# Tuning a minibinder against a KilA-N domain protein

The target was a KilA-N domain-containing protein from Enterobacterales, possibly a single domain of the full protein. Its binding site spanned helices, a short strand and neighbouring loops, and mixed nonpolar surface with charged side chains.

Target sequence: MANHVMGYGAPKNHSHLAIEGIFVRRDAAGRFCLNDFQRAAGGEERHNPNRWLRSEMAAQLITELTPDMAFAPVDVVRGGINPGTYACKELVYAYAMWISAAFNLKVIRTFDAVQNTMTTLTSDRIQAGVDLSPGLDTT

The starting binder had 65 residues and met the site mainly through its second and third helices and its N-terminal loop.

Starting binder sequence: QPEPDLPPLPTAEQLARSKRLARRLGDERALAFVRRGERYVDGYPEDAFIYYVMARELLRRRLAA

Backbone model:
Amino acid sequence: MANHVMGYGAPKNHSHLAIEGIFVRRDAAGRFCLNDFQRAAGGEERHNPNRWLRSEMAAQLITELTPDMAFAPVDVVRGGINPGTYACKELVYAYAMWISAAFNLKVIRTFDAVQNTMTTLTSDRIQAGVDLSPGLDTT
Amino acid sequence: QPEPDLPPLPTAEQLARSKRLARRLGDERALAFVRRGERYVDGYPEDAFIYYVMARELLRRRLAA
């Protein structure tokens, strides 16, 4: 019989994403703070995400994403403890490429590294025959 | 290299028209986006643009259906 830890839990996905040593904040919908990517790319004003999102390329991508997603592909937060512009992964890649191909590659590779870690952990759990529930010993 | 001209920022009137259209068409997502745009149009018009674009696309699709 599994040793039930009586803790309940929403899954705890605390793998943080860091680019160039900058922690990238996420909102409740899982979108990524573009302002943290701007800082990771050098913090230049010309890379302001809200102005980039107004560009024709970004606006067209938003137009394509909006009908296909259950939540907004981008959300602007102007208050609270984590103000910033939060965007889905597709917009993150477009933003990073607009900054430079080198930065985009760094971002892609960082996302791949996080994905590989999650895949390995899931596979190890299945291989070991451990019955994992969302509430298993997580906060 | 010169950038293409940016689209014009939305006006409060454009958002109000979009809000009336969203209500008429029963598009709750578009209505929510327009309301967010209205919150920003006077102080943060670039943020309002983002929400206006999302609302406009939903409304265009509903009119085309």

All structures and binding outcomes described here were predicted by computation, and none came from an assay. Each mutant was made from the best design so far, called the parent, and compared with it. Substitutions always refer to the binder.

## The helical face and the target's strand

The first mutant combined Arg29Gln in helix 2 with Ile50Val in helix 3 and was predicted to impair binding severely. In the parent, Arg29 hydrogen-bonded to the backbone of target Thr66 and Met69, while Ile50 rested against target Leu53 and Val74. The mutant could not be placed reliably on the target. Both new side chains were shorter, so either might have fallen short of its partners.

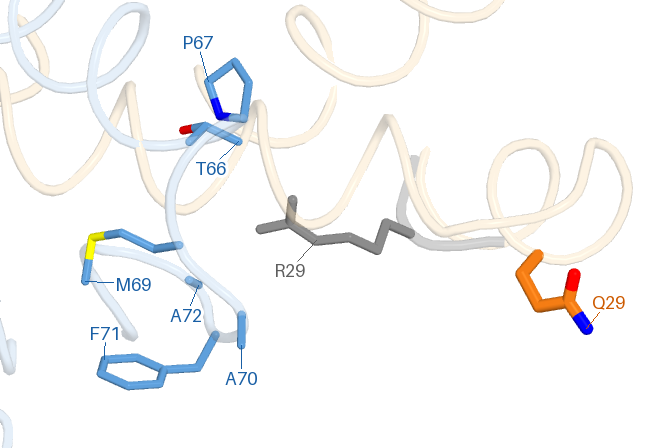
Arg29Gln overlaid on the parent's pose, with the old side chain gray, the new one orange and target residues, including Thr66 and Met69, blue. In every panel, a dashed line is a polar contact in that particular model; the discussion ignores those that don't recur across predictions.

Tyr40Gly, Tyr44Asp and Tyr51Asn together were predicted to impair binding greatly. Binder Tyr40 and Tyr44 had lain against target Arg78, Tyr40 and Tyr51 had hydrogen-bonded to the backbone of target Val76, and Tyr51 also to target Asp75. No dependable complex emerged, plausibly because removing the rings stripped both packing and polar contacts from the strand region.

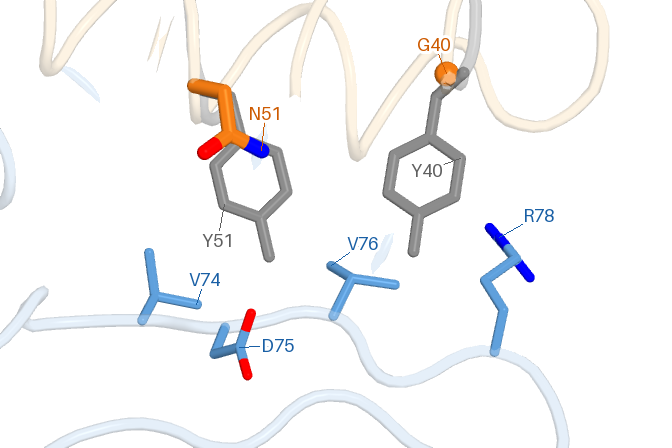
Tyr51Asn and Tyr40Gly beside target Val74, Asp75, Val76 and Arg78.

For Phe33Leu, Tyr51His and Arg61Tyr, the prediction was a large impairment of binding. Besides the strand contacts of Tyr51, these changes put at risk the packing of Phe33 on target Ala72 and of Arg61 on target Pro67. The new arrangement was too uncertain to show which mattered.

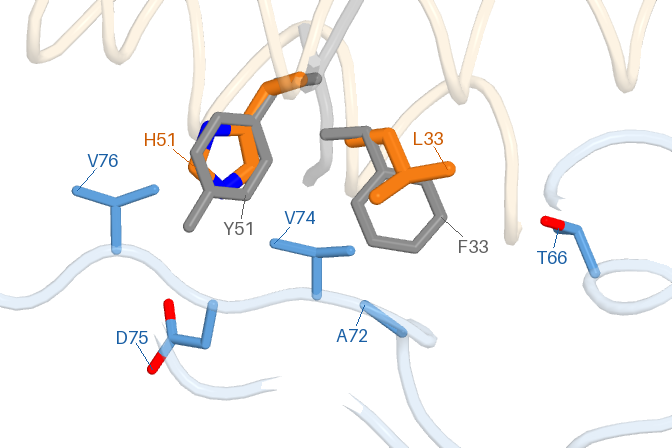
Tyr51His and Phe33Leu near target Ala72, Asp75 and Val76.

## Along the target's helices

Pairing Phe33Leu with Glu46Tyr was predicted to impair binding. Leu33 only grazed target Ala72. At the start of helix 3, Glu46 had formed salt bridges with target Arg51 and Arg54, whereas the neutral tyrosine simply leaned on Arg54. Binder Asp47 also lost its hydrogen bond to target Asn50, and Leu58 its contact with target Pro67. Lost charge pairing was a plausible contributor.

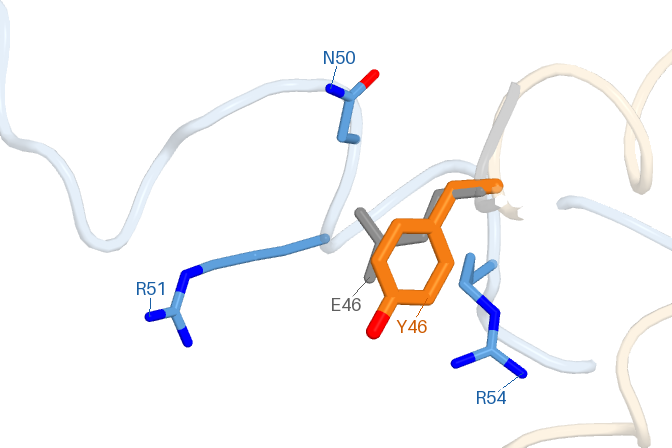
Glu46Tyr with target Asn50, Arg51 and Arg54.

Phe49Met and Leu58Phe, both in helix 3, were predicted to impair binding sharply. Met49 kept the phenylalanine's contact with target Arg54 but not with Ala59, and position 58 moved from target Thr66 and Pro67 to Thr63 and Thr66. New packing appeared elsewhere, yet binder Glu46 lost its salt bridge to target Arg54, Asp47 its bond to target Asn50, and Ile50 its contact with target Val74. Such scattered changes suggested that the helix had shifted.

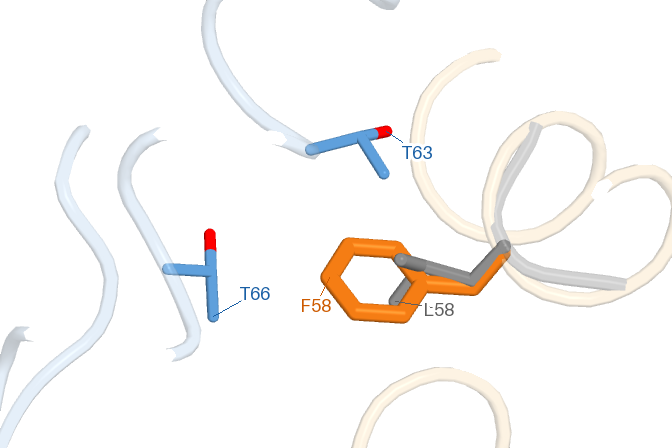
Leu58Phe by target Thr63 and Thr66, with the parent overlaid on the mutant's pose.

A mutant carrying Arg29Gln, Asp47Ser and Val53Pro was predicted to impair binding severely, and its placement was unresolved. Serine could not reproduce the salt bridge from Asp47 to target Arg78, and the backbone-binding Arg29 was gone. Val53 had scarcely reached the target, but proline lacks the amide hydrogen that a helix needs and may have distorted helix 3.

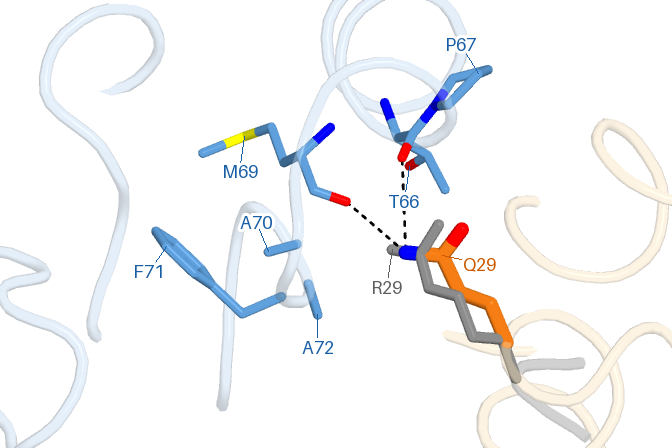
Arg29Gln facing target Thr66, Pro67 and Met69 through Ala72.

With Leu9Gln, Arg29Met and Arg61Ala, predicted binding was greatly impaired. Leu9, in the N-terminal loop, had touched target Arg54, and Arg61 had touched target Pro67. No trustworthy pose was found. Methionine is long and flexible like arginine, but its side chain cannot donate hydrogen bonds to backbone carbonyls.

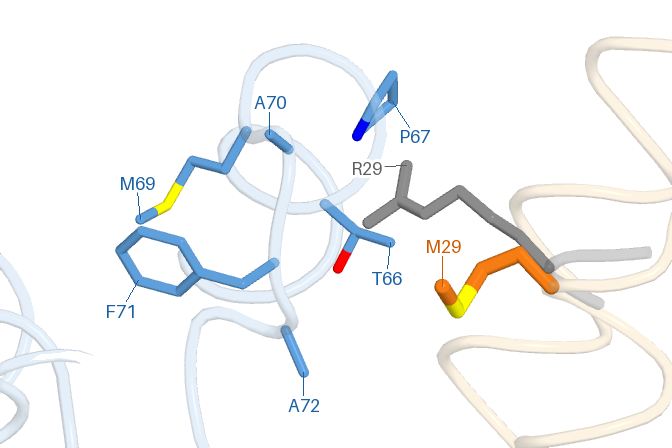
Arg29Met overlaid on the parent's pose near target Thr66 and Met69.

Arg36His with Phe49Pro was predicted to impair binding heavily. From helix 2, Arg36 had made a salt bridge to target Asp75 and a hydrogen bond to the backbone of target Val76, while Phe49 had covered target Arg54 and Ala59. The mutant's contacts could not be established. Histidine is shorter than arginine and mostly neutral, and proline offers no aromatic surface, so both changes were suspect.

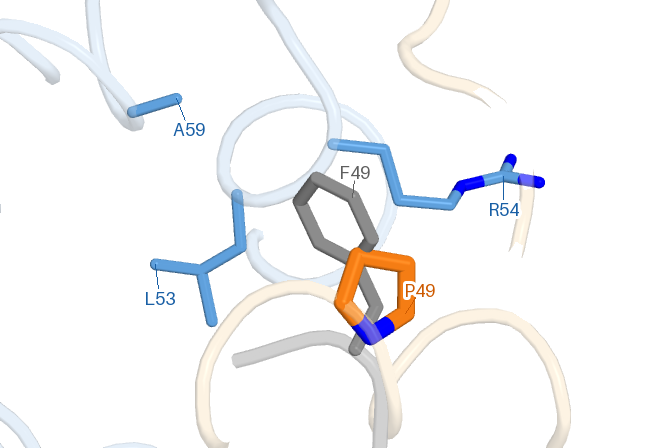
Phe49Pro against target Leu53, Arg54 and Ala59.

## The nonpolar centre and its flanking arginines

Tyr40Glu and Ile50Val were predicted to leave binding essentially unchanged, and the parent was retained. Glu40 gave up the tyrosine's contacts with target Val76 and Arg78, while Val50 still reached target Leu53 and Val74. Binder Val53 gained contact with target Ile62, although other interactions lapsed, including the Glu46 salt bridge to target Arg54. This tolerance suggested that Tyr40 was dispensable and that Arg29Gln had been the costlier change in the first mutant.

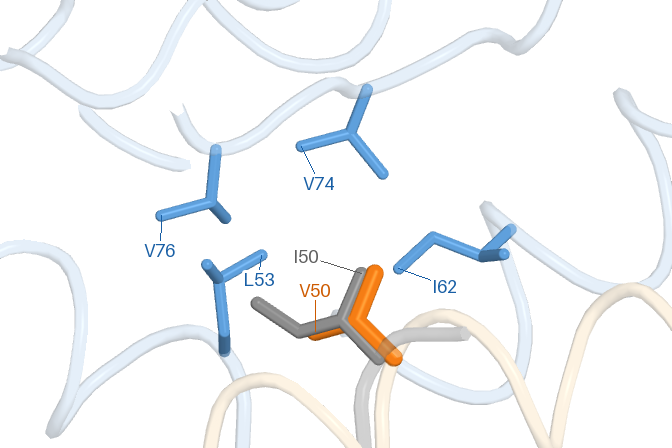
Ile50Val among target Leu53, Ile62, Val74 and Val76.

Introducing Leu9Phe and Glu46Leu brought a large predicted impairment of binding. Unlike Leu9, which had lain on target Arg54, Phe9 found no lasting partner. Leu46 nestled against target Asn50, Leu53 and Arg54 but could form no salt bridges. Binder Asp47 also lost its bond to target Asn50, and Tyr51 its packing on target Val76. Nonpolar contact appeared to be a poor replacement for charge beside these arginines.

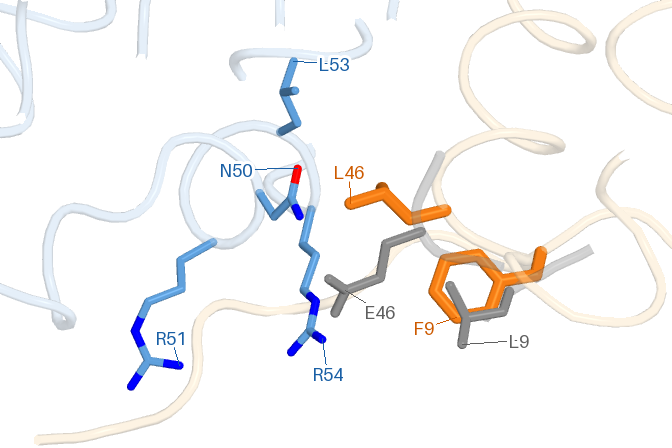
Glu46Leu and Leu9Phe around target Asn50, Arg51, Leu53 and Arg54.

Leu9Ile, Tyr44Pro and Glu46Gln were jointly predicted to impair binding severely. The original residues had engaged target Arg51, Arg54 and Arg78, and the mutant gave no credible complex. Glutamine kept the shape of glutamate without its charge, but the proline could also have altered the loop leading into helix 3.

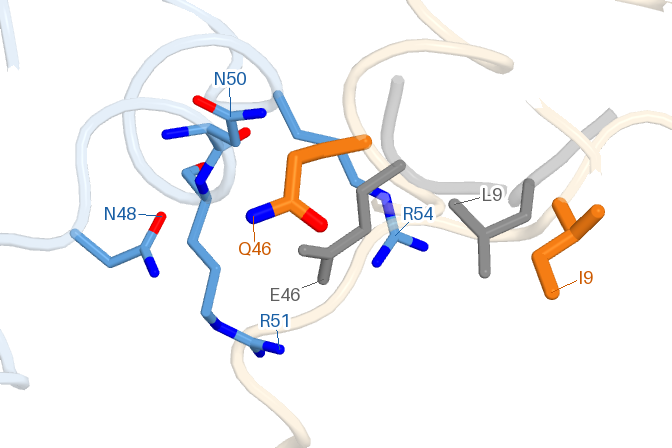
Glu46Gln and Leu9Ile overlaid on the parent's pose near target Asn50, Arg51 and Arg54.

The combination of Tyr51Ile and Glu57Leu was predicted to impair binding greatly. Isoleucine had no hydroxyl to offer target Asp75 and Val76, and Glu57 had sat against target Thr63 and Pro67. With the bound position uncertain, the two effects could not be separated.

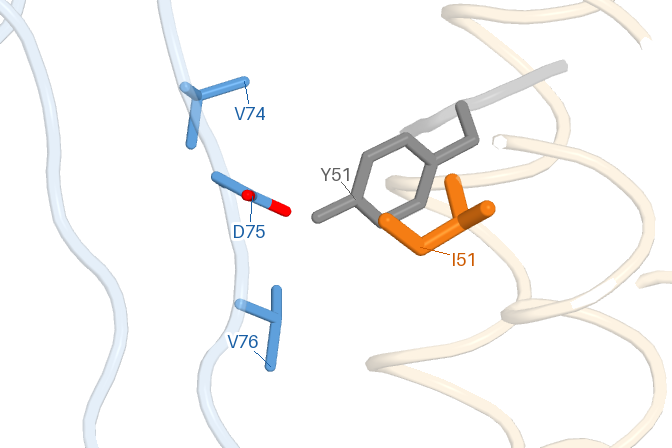
Tyr51Ile next to target Val74, Asp75 and Val76.

When Tyr40Trp accompanied Ile50Ala, predicted binding was strongly impaired, and no reliable pose remained. Valine had been tolerated at binder position 50, but alanine may have been too small to span target Leu53 and Val74. Alternatively, the bulky tryptophan may have fitted poorly where Tyr40 had met target Arg78.

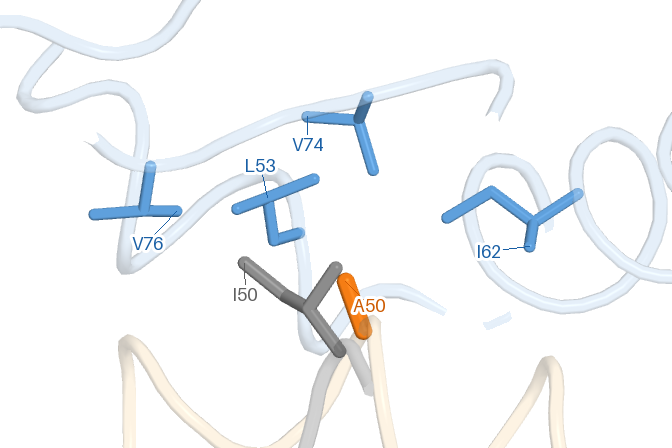
Ile50Ala amid target Leu53, Ile62, Val74 and Val76.

## The binder's loops and aromatic side chains

Pro7Leu, Phe33Tyr and Tyr44His were predicted to improve binding, and this mutant became the parent. Leu7 kept the proline's backbone hydrogen bond to target Arg54, added a backbone-to-backbone bond with that residue and packed against target Glu56. Replacing proline frees an amide hydrogen, which may explain the new bond.

Tyr33 still lay on target Ala72 and now hydrogen-bonded to its backbone, while His44 added a hydrogen bond to the existing packing on target Arg78. Binder Val53 also reached target Ile62. Each substitution kept an old contact and added a polar one, so none could be credited alone.

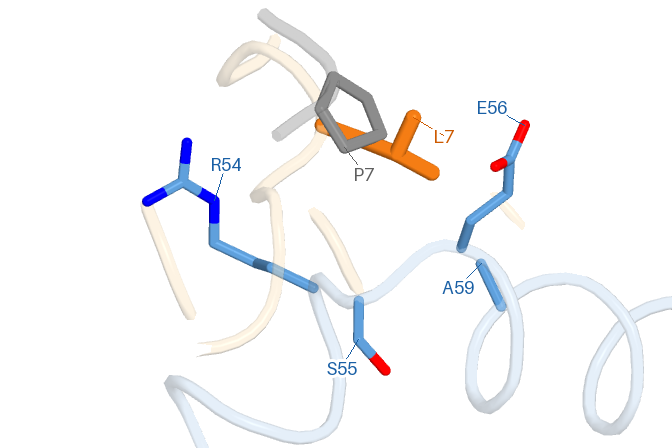
Pro7Leu alongside target Arg54, Ser55, Glu56 and Ala59.

On this parent, Tyr51Val and Arg61Gln were predicted to impair binding severely. Gln61 preserved the contact with target Pro67, but Val51 no longer held the strand. Farther away, binder Arg29 lost its backbone bonds to target Thr66 and Met69, and Met54 left target Ile62. The pattern pointed to Tyr51 as a support for the wider interface.

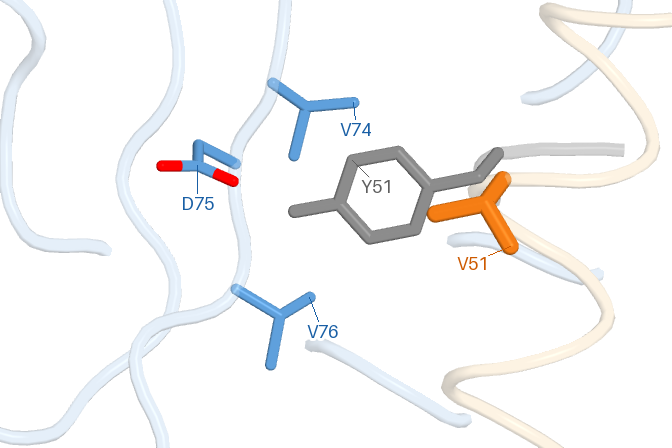
Tyr51Val opposite target Val74, Asp75 and Val76.

For Pro4Glu with Glu46Asp, the prediction was improved binding, and both were carried forward. Neither proline nor glutamate at position 4 made a persistent target contact. Asp46 retained the parent's packing on target Arg51 and Arg54 and its salt bridge to Arg54, and also touched target Asn50. The backbone of binder Gln1 gained a hydrogen bond to target Arg51, and Glu3 a salt bridge to target Arg54. Either substitution might have helped the N-terminus settle there.

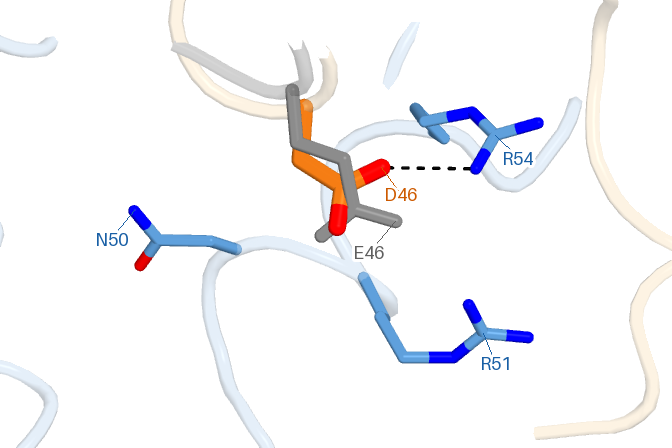
Glu46Asp beside target Asn50, Arg51 and Arg54.

Phe49Trp and Tyr51His, made in the updated parent, were predicted to impair binding greatly. No convincing complex resulted, although both positions stayed aromatic. Tryptophan may have crowded target Arg54 and Ala59, where Phe49 had fitted, or histidine may have been too short to bond with target Asp75 and Val76.

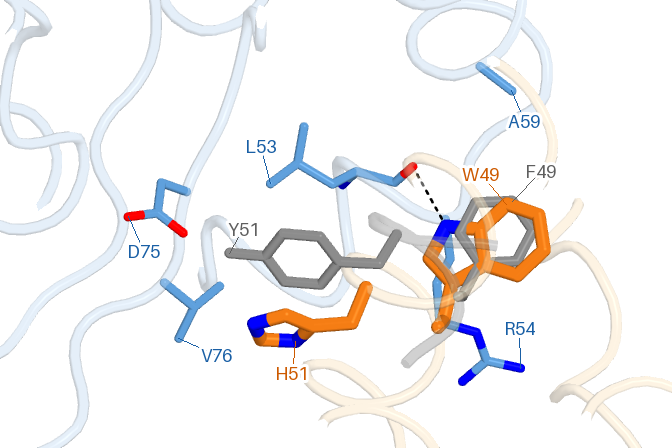
Phe49Trp and Tyr51His with target Leu53, Arg54, Ala59, Asp75 and Val76.

Tyr33His plus Tyr51Val produced a large predicted impairment of binding. In this parent, Tyr33 packed against target Ala72 without its earlier hydrogen bond, and Tyr51 still held target Asp75 and Val76. The mutant's pose was indeterminate, but the result agreed with the other losses of Tyr51.

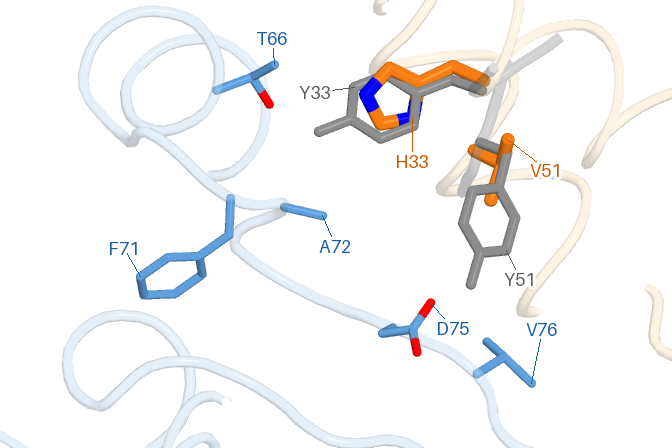
Tyr51Val and Tyr33His overlaid on the parent's pose near target Ala72, Asp75 and Val76.

## The interface as a whole

The best design carried Pro4Glu, Pro7Leu, Phe33Tyr, Tyr44His and Glu46Asp. Together they were predicted to improve binding greatly over the start, and the interface was modelled with confidence.

Final binder sequence: QPEEDLLPLPTAEQLARSKRLARRLGDERALAYVRRGERYVDGHPDDAFIYYVMARELLRRRLAA

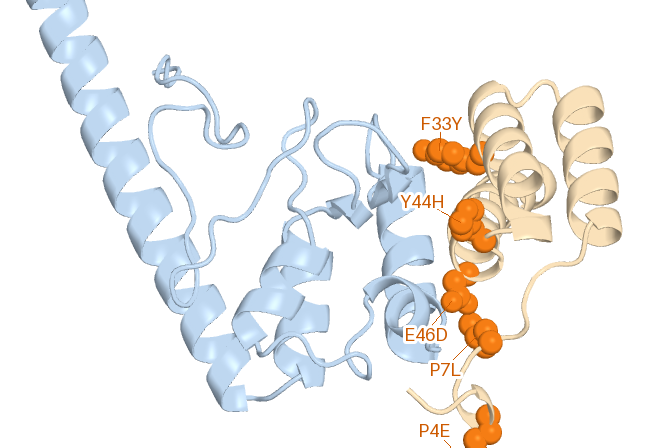
The final complex, with the target pale blue, the binder pale orange and the substituted side chains as orange spheres.

Because every mutant carried several substitutions, the preferences at single positions remained inferences. The predictions most consistently favored keeping binder Tyr51 on target Asp75 and Val76, and binder Arg29 at the backbone of target Thr66 and Met69. They also favored phenylalanine at position 49 and isoleucine or valine at 50. Binder Met54, never varied, lay across the nonpolar centre, while Arg36 and Asp47 supplied charges opposite target Asp75 and Arg78, respectively.

Around target Arg51 and Arg54, the predictions favored an acidic residue at binder position 46, aspartate in the best design, together with Leu9 and an N-terminal loop offering backbone hydrogen bonds and the charge of Glu3. Gains came with substitutions that preserved packing while adding polar contacts, as with Leu7, Tyr33 and His44. The predictions disfavored mutants that neutralized position 46, replaced Arg29, Phe49 or Tyr51, cut position 50 down to alanine, or put proline in or just before helix 3.